# Mutational analysis of a minibinder against an LXG domain-containing protein

The target was an LXG domain-containing protein from Bacillaceae.

Target sequence: MTTKLDEKQFELVSQYVGMLDTIEEALNYVEASFTDLSKTEGDQVLSDVFMAIGQISESNPLLKELFDEEGIQKALTGFDTVTDQAWKLDRQLDNNEIKQSVVQENLSPAFSTWKTSIEIELKPYLTH

Starting binder sequence: PLSAAEYRRALRRRTREAGERVREIAIEAGLAPPLRSDEAQAARREYDRLANMMRARNGRPPLQ

Folding the sequences together gives this model.
């Protein structure tokens, strides 16, 4: 049986995961934009990815308060692996070779790996 | 596949909706919004700085 709070936890997890799915697709666009010259908006999409990373960083402490299971806590803390890669772009935004290398080799793989880990832990909250 | 404009709209919308939902649930559960540590506040400001620098760059024509 679902309480009103349980329904809202389901909605929260669904929206959180939906945000993560969108970030992953956006990173795929950014990666493609390095070699496909018809994709001219890579920097614009990457800027929005950074704003989304900021939102995740702001949201994760609240999620830690709402879900006290150890697996979820560890996965949320693991977001540091993503932010460590994003920081490699600090002061490198005019260097297309470094942007391409960091996004393709560091940021996108770290996000995909982390996304898998947190989604495994949140999966029970996505089932009815 | 989505165009860049569509990805940008979807990303901004989903980011806003997720943030609003997290805050709504925390308030209903009786949790105060967390007091962010100095490190967390600094980290959020750094990502906002990076995003703003990318936005300023995006006002110029794409490189060939």
């Amino acid at each position: 049986m679902t309480t009103k709070l349980d329904e809202k936890q389901f909605e929260l997890v669904s929206q959180y995961v939906g945000m993560l799915d969108t970030i992953e697709e956006a990173l795929n666009y950014v990666e493609a934009s390095f070699t496909d010259l018809s994709k001219t908006e890579g920097d614009q999409v990457l800027s929005d990815v950074f704003m989304a990373i900021g939102q995740i960083s702001e949201s994760n402490p609240l999620l830690k308060e709402l879900f006290d299971e150890e697996g979820i806590q560890k996965a949320l803390t693991g977001f540091d692996t993503v932010t460590d890669q994003a920081w490699k772009l600090d002061r490198q935004l005019d260097n297309n070779e470094i942007k391409q290398s960091v996004v393709q080799e560091n940021l996108s793989p770290a996000f995909s790996t982390w996304k898998t880990s947190i989604e495994i832990e949140l999966k029970p909250y996505l089932t009815h | 596949p989505l165009s860049a404009a569509e990805y940008r709209r979807a990303l901004r919308r989903r980011t806003r909706e997720a943030g609003e939902r997290v805050r709504e649930i925390a308030i209903e559960a009786g949790l105060a919004p967390p007091l962010r540590s100095d490190e967390a506040q600094a980290a959020r400001r750094e990502y906002d700085r990076l995003a703003n620098m990318m936005r300023a760059r995006n006002g110029r024509p794409p490189l060939q």

Every structure and binding outcome described here was predicted computationally rather than measured.

## M54R

Introduced into the starting design, the first template, M54R produced a loss in predicted binding. In the binder's third helix, M54 had rested against target D43, L46, S47, F50 and L93. With arginine there, the binder could not be placed reliably, probably because this largely hydrophobic patch accommodated a charge poorly. Methionine was retained.

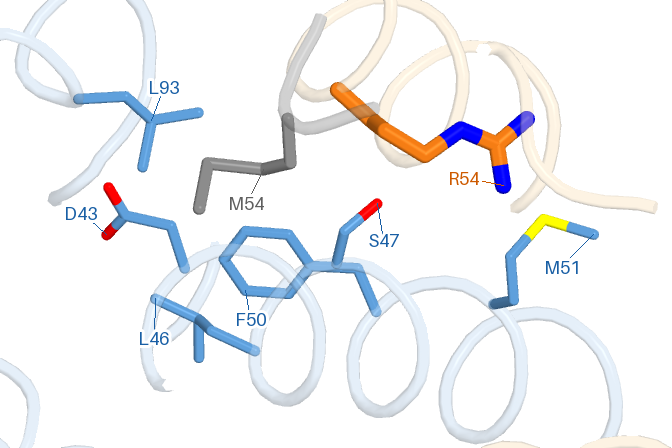
M54R near target L46, F50 and L93, with the old side chain in gray, the new one in orange and target residues in blue. Dashes in these pictures mark polar contacts in a single prediction; some don't hold up in repeat predictions, and the text doesn't count them.

## I25T/P33G

Once the binder acquired I25T/P33G, the complex was predicted to be far more stable. In the first helix, I25 had contacted target K8, L12 and L66. In a shifted pose, the smaller, polar T25 met target E11 and L12 and hydrogen-bonded to Q15. Position 33, in the second helix, made no consistent contact before or after, although glycine may have loosened the backbone. Neither mutation was tested alone, and both entered the template.

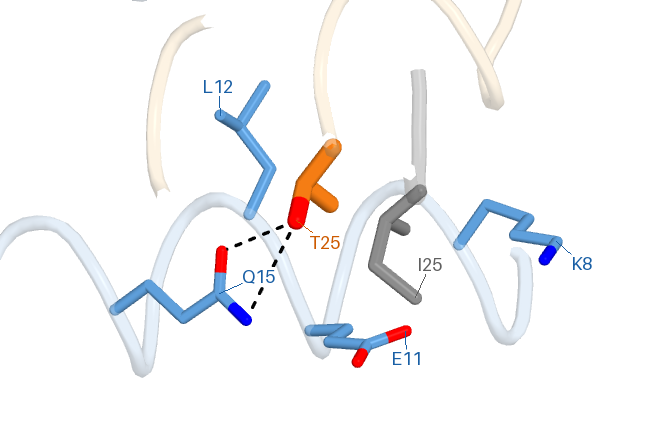
I25T near target K8, E11, L12 and Q15, with the old binder superimposed on the new pose.

## R60L

Consider R60L, which left predicted binding about the same. At this binder loop position, arginine and leucine both lay against target Q44, so trading a positive charge for a hydrocarbon brought no new partner. The template kept R60.

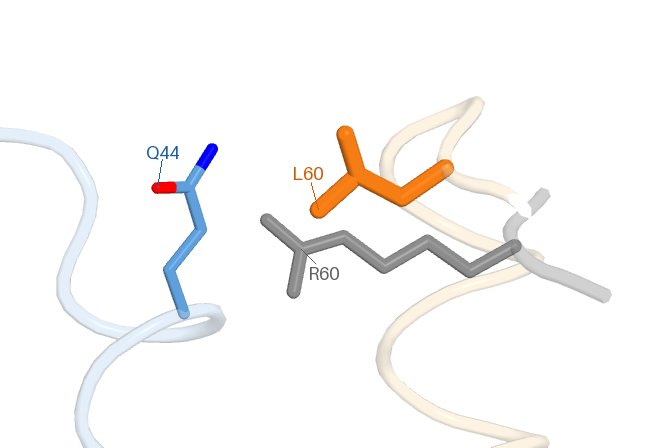
R60L beside target Q44.

## R14M/A29S

For the R14M/A29S mutant, binding was expected to be weaker than the template's. In the first helix, R14 had formed a salt bridge with target E25, whereas M14 lay against target G18, M19 and T22. Binder A29 had contacted target K8, while S29 only grazed target L5 and L66. Either lost interaction could have mattered, and neither mutation was kept.

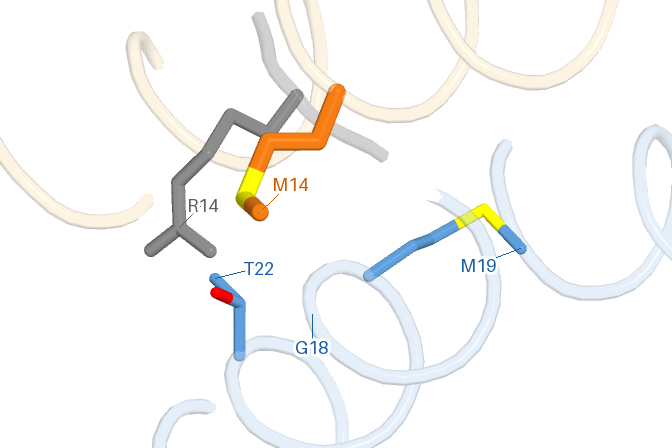
R14M near target G18, M19 and T22, with the old binder superimposed on the new pose.

## L31K

Placed in the template, L31K produced no net change in predicted binding. In the second helix, L31 had only brushed target L12, L62 and L66, so there was probably little hydrophobic contact to lose. Lysine reached target E65 as the pose shifted, but was not adopted.

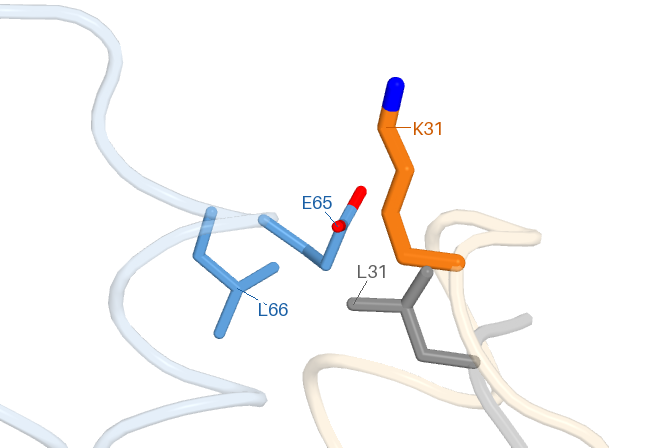
L31K near target E65 and L66, with the old binder superimposed on the new pose.

## A43G

With A43G in the binder, the modelled complex was about as stable as before. This third-helix alanine had touched target S57, while glycine, lacking the methyl group, only skimmed target G54 and S57. The methyl appeared dispensable, but the template stayed unchanged.

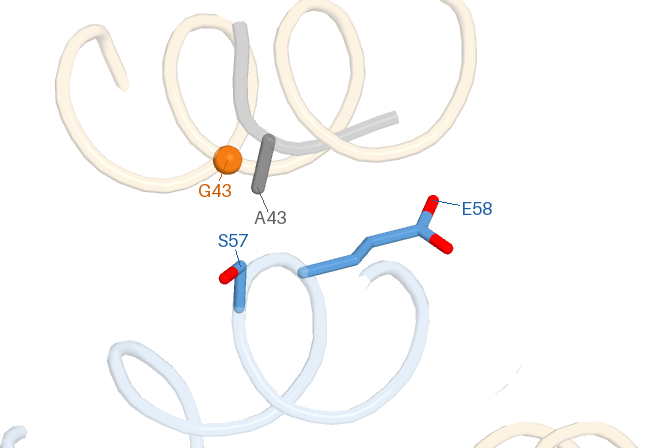
A43G beside target S57 and E58.

## T15V

The next mutation, T15V, made little difference to predicted binding. In the first helix, T15 had contacted target D48. Valine, with a methyl in place of the hydroxyl, kept that contact and added target T22, while binder R16 lost touch with target D48. Threonine was retained.

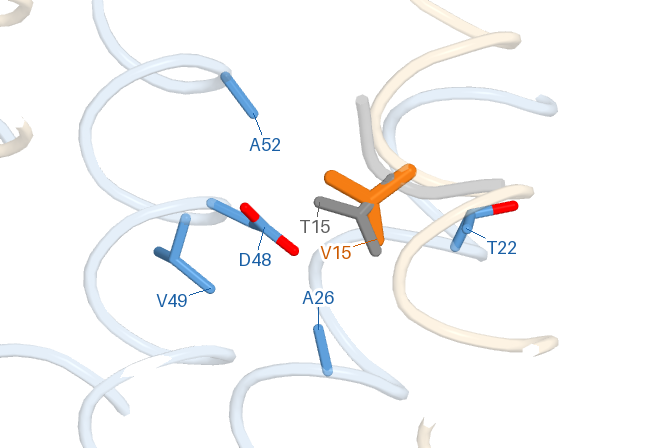
T15V among target T22, A26, D48, V49 and A52.

## Y47F

The Y47F mutant was expected to bind more strongly than the template. In the third helix, Y47 had lain against target M51 and G54. Phenylalanine settled among target I53, G54, T83, A86 and W87, although binder E46 lost its hydrogen bond to that tryptophan. Removing the hydroxyl plausibly suited the ring to this mostly nonpolar pocket. Y47F was carried forward.

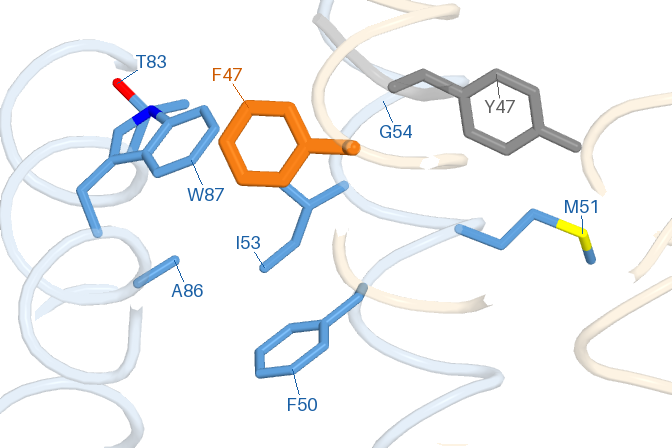
Y47F among target M51, I53, G54, T83, A86 and W87.

## L11F/R57K

Introducing L11F/R57K produced a large loss in predicted binding. In the first helix, L11 had contacted target E25, A26 and Y29, whereas the bulkier F11 met T22, A26 and D48. In the third helix, K57 stayed against target L93 and D94 but lacked arginine's salt bridge to the latter. A poorly fitting ring, the lost charge pair or both could have been responsible. The mutant was discarded.

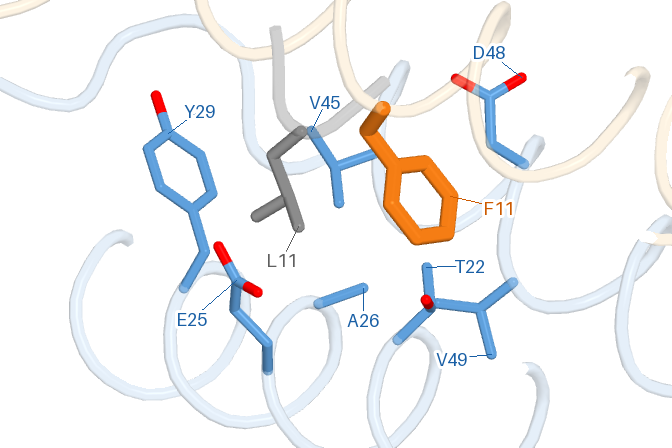
L11F among target T22, E25, A26, Y29 and D48.

## L31F/P34I

When the binder acquired L31F/P34I, the computed stability of the complex hardly changed. In the second helix, F31 rested on target L12, L62 and E65, where leucine had made only glancing contacts. Binder I34 kept proline's target partners, P61, L62 and E65. Fuller contact here brought no evident benefit, and the pair was set aside.

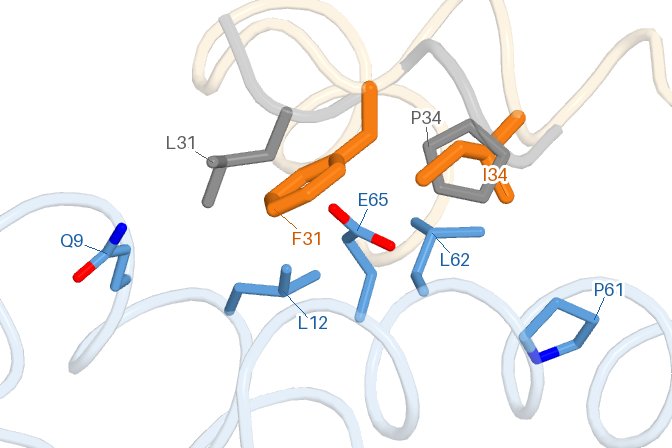
L31F/P34I near target Q9, L12, P61, L62 and E65.

## P34V/A43G

Now consider P34V/A43G, which helped predicted binding. Binder V34 kept proline's contacts with target P61 and E65 but lost L62, while position 43 remained barely within reach of target G54 and S57. These local contacts did not explain the gain, though elsewhere binder R8 moved from target Y29 and T40 to Q44 and D48. A43G had been neutral in an earlier template, but P34V was never tested alone. Both were carried forward.

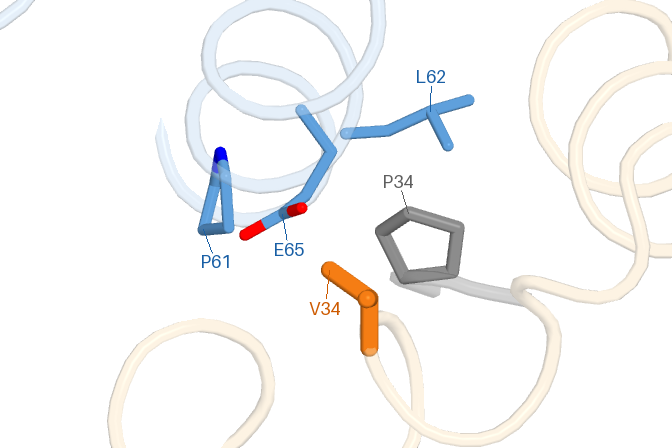
P34V beside target P61, L62 and E65.

## T15L

For the T15L mutant, expected binding was on par with the template's. Binder T15, by now against target Q55, gave way to a leucine that reached target T22, I23, D48 and A52. Meanwhile binder R8 lost its packing against target Q44 and D48, perhaps offsetting the added hydrophobic contact. The template kept T15.

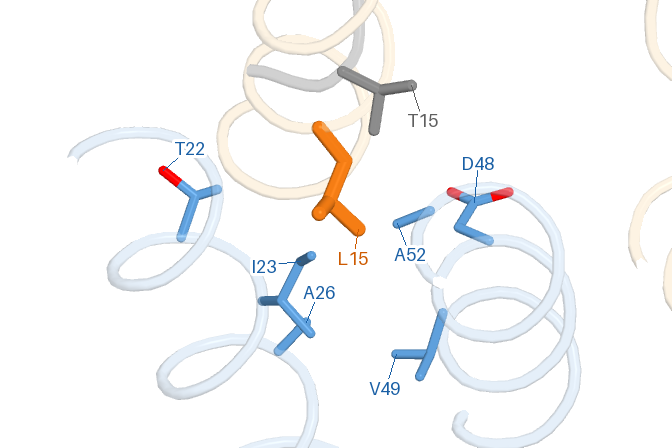
T15L near target T22, I23, D48 and A52, with the old binder superimposed on the new pose.

## Y7N/L50R

Introduced into the template, Y7N/L50R lowered predicted binding. In the first helix, Y7 had covered target E25, A26 and Y29, but the short asparagine found no lasting partner. In the third helix, R50 kept leucine's contacts with target F50 and D90, adding W87 and a salt bridge to D90. Loss of the aromatic ring or a charge beside hydrophobic residues may have outweighed that bridge. Neither mutation was kept.

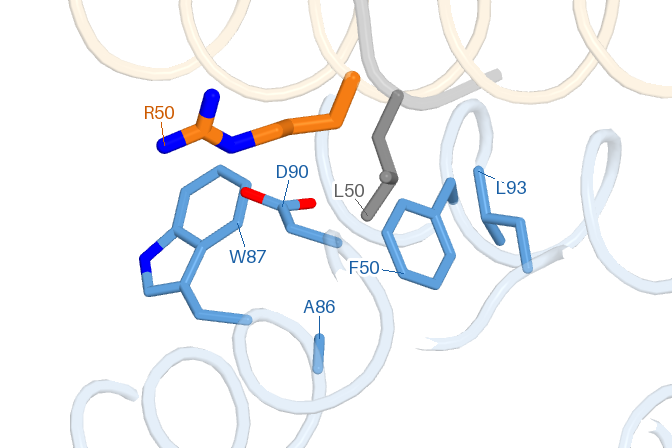
L50R among target F50, A86, W87, D90 and L93.

## R60E

With R60E, the complex was predicted to be far more stable. In this template, loop residue R60 had no persistent target contact, and glutamate only grazed target Q44 and S47, so direct contacts did not explain the gain. Elsewhere, binder R55 gained a salt bridge with target D48, while binder R57 lost its bridge with target D94. Since leucine had been neutral in an earlier template, adding a negative charge to this arginine-rich binder may have mattered more than simply removing a positive one. R60E entered the template.

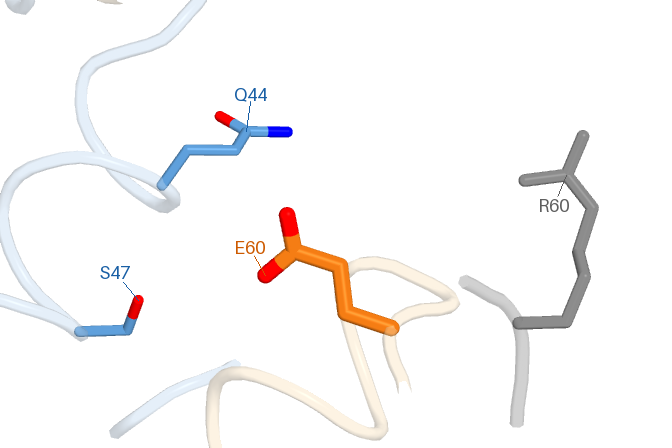
R60E near target Q44 and S47, with the old binder superimposed on the new pose.

## R14K

Take next R14K, which did not appreciably alter predicted binding. Binder R14 now lay along target G18, M19 and T22, and lysine preserved the last two contacts. A similarly long, positive side chain apparently served as well. Arginine was retained.

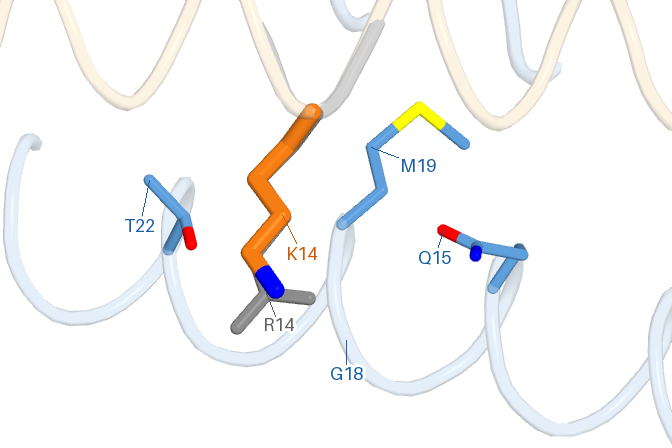
R14K near target Q15, G18, M19 and T22.

## F47M

The F47M mutant was expected to bind about as well as the template. Methionine contacted the same target residues as phenylalanine: I53, G54, T83, A86 and W87. Together with Y47F, this suggested that the pocket favored nonpolar bulk, aromatic or not. The template kept F47.

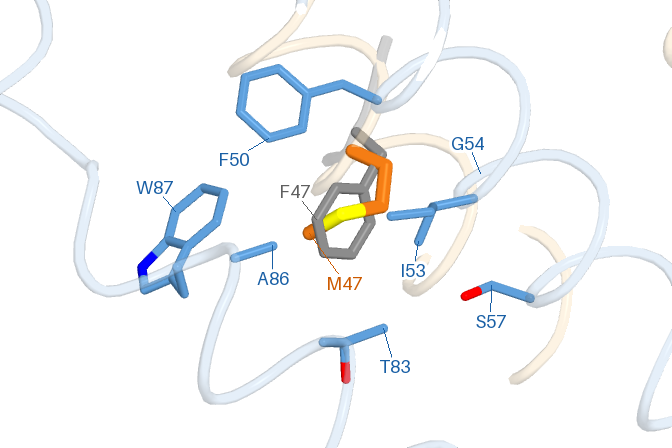
F47M among target I53, G54, T83, A86 and W87.

## N58R

Placed in the template, N58R produced a loss in predicted binding. In the third helix, N58 had nestled against target D43 and Q44, hydrogen-bonding to the D43 backbone. Arginine kept that bond and added another to target S47, yet lost the packing against D43. The compact amide probably fitted better, and it was retained.

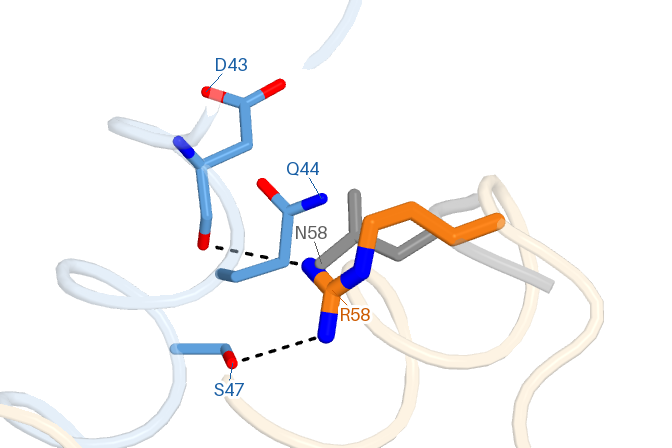
N58R beside target D43, Q44 and S47.

## I25T/P33G/P34V/A43G/Y47F/R60E

The best design overall carried these six mutations. It was predicted to bind far better than the starting design, and its interface was modelled with confidence.

Final binder sequence: PLSAAEYRRALRRRTREAGERVRETAIEAGLAGVLRSDEAQAGRREFDRLANMMRARNGEPPLQ

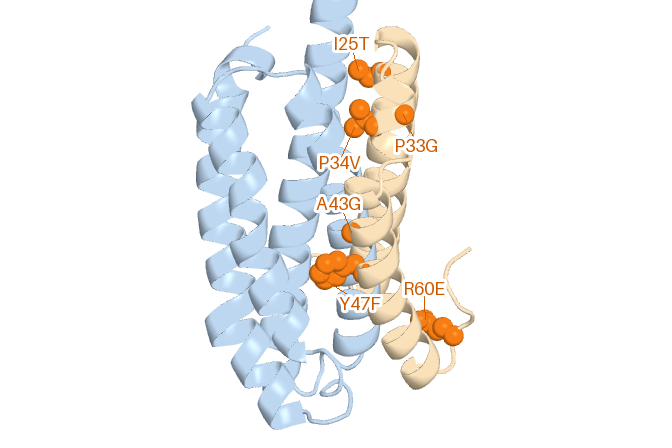
The final complex, with the target in pale blue, the binder in pale orange and side chains that differ from the start as orange spheres.

The predictions favored an interface carried mainly by the binder's first and third helices. On the third, they favored phenylalanine or methionine at position 47, beside target I53 and W87, methionine at 54 against target L46, F50 and L93, and a compact asparagine at 58. On the first, aromatic Y7 and aliphatic L11 covered the surface around target A26, although each was changed only alongside another residue. Salt bridges flanked these patches, notably from binder R8, R12 and R55 to target D48.

At the margins, the predictions favored glutamate at binder position 60 and the pairs T25/G33 and V34/G43, while larger hydrophobic residues at 15 and 31 brought no evident gain. They argued against arginine at 54 or 58, and against the combinations R14M/A29S, Y7N/L50R and especially L11F/R57K.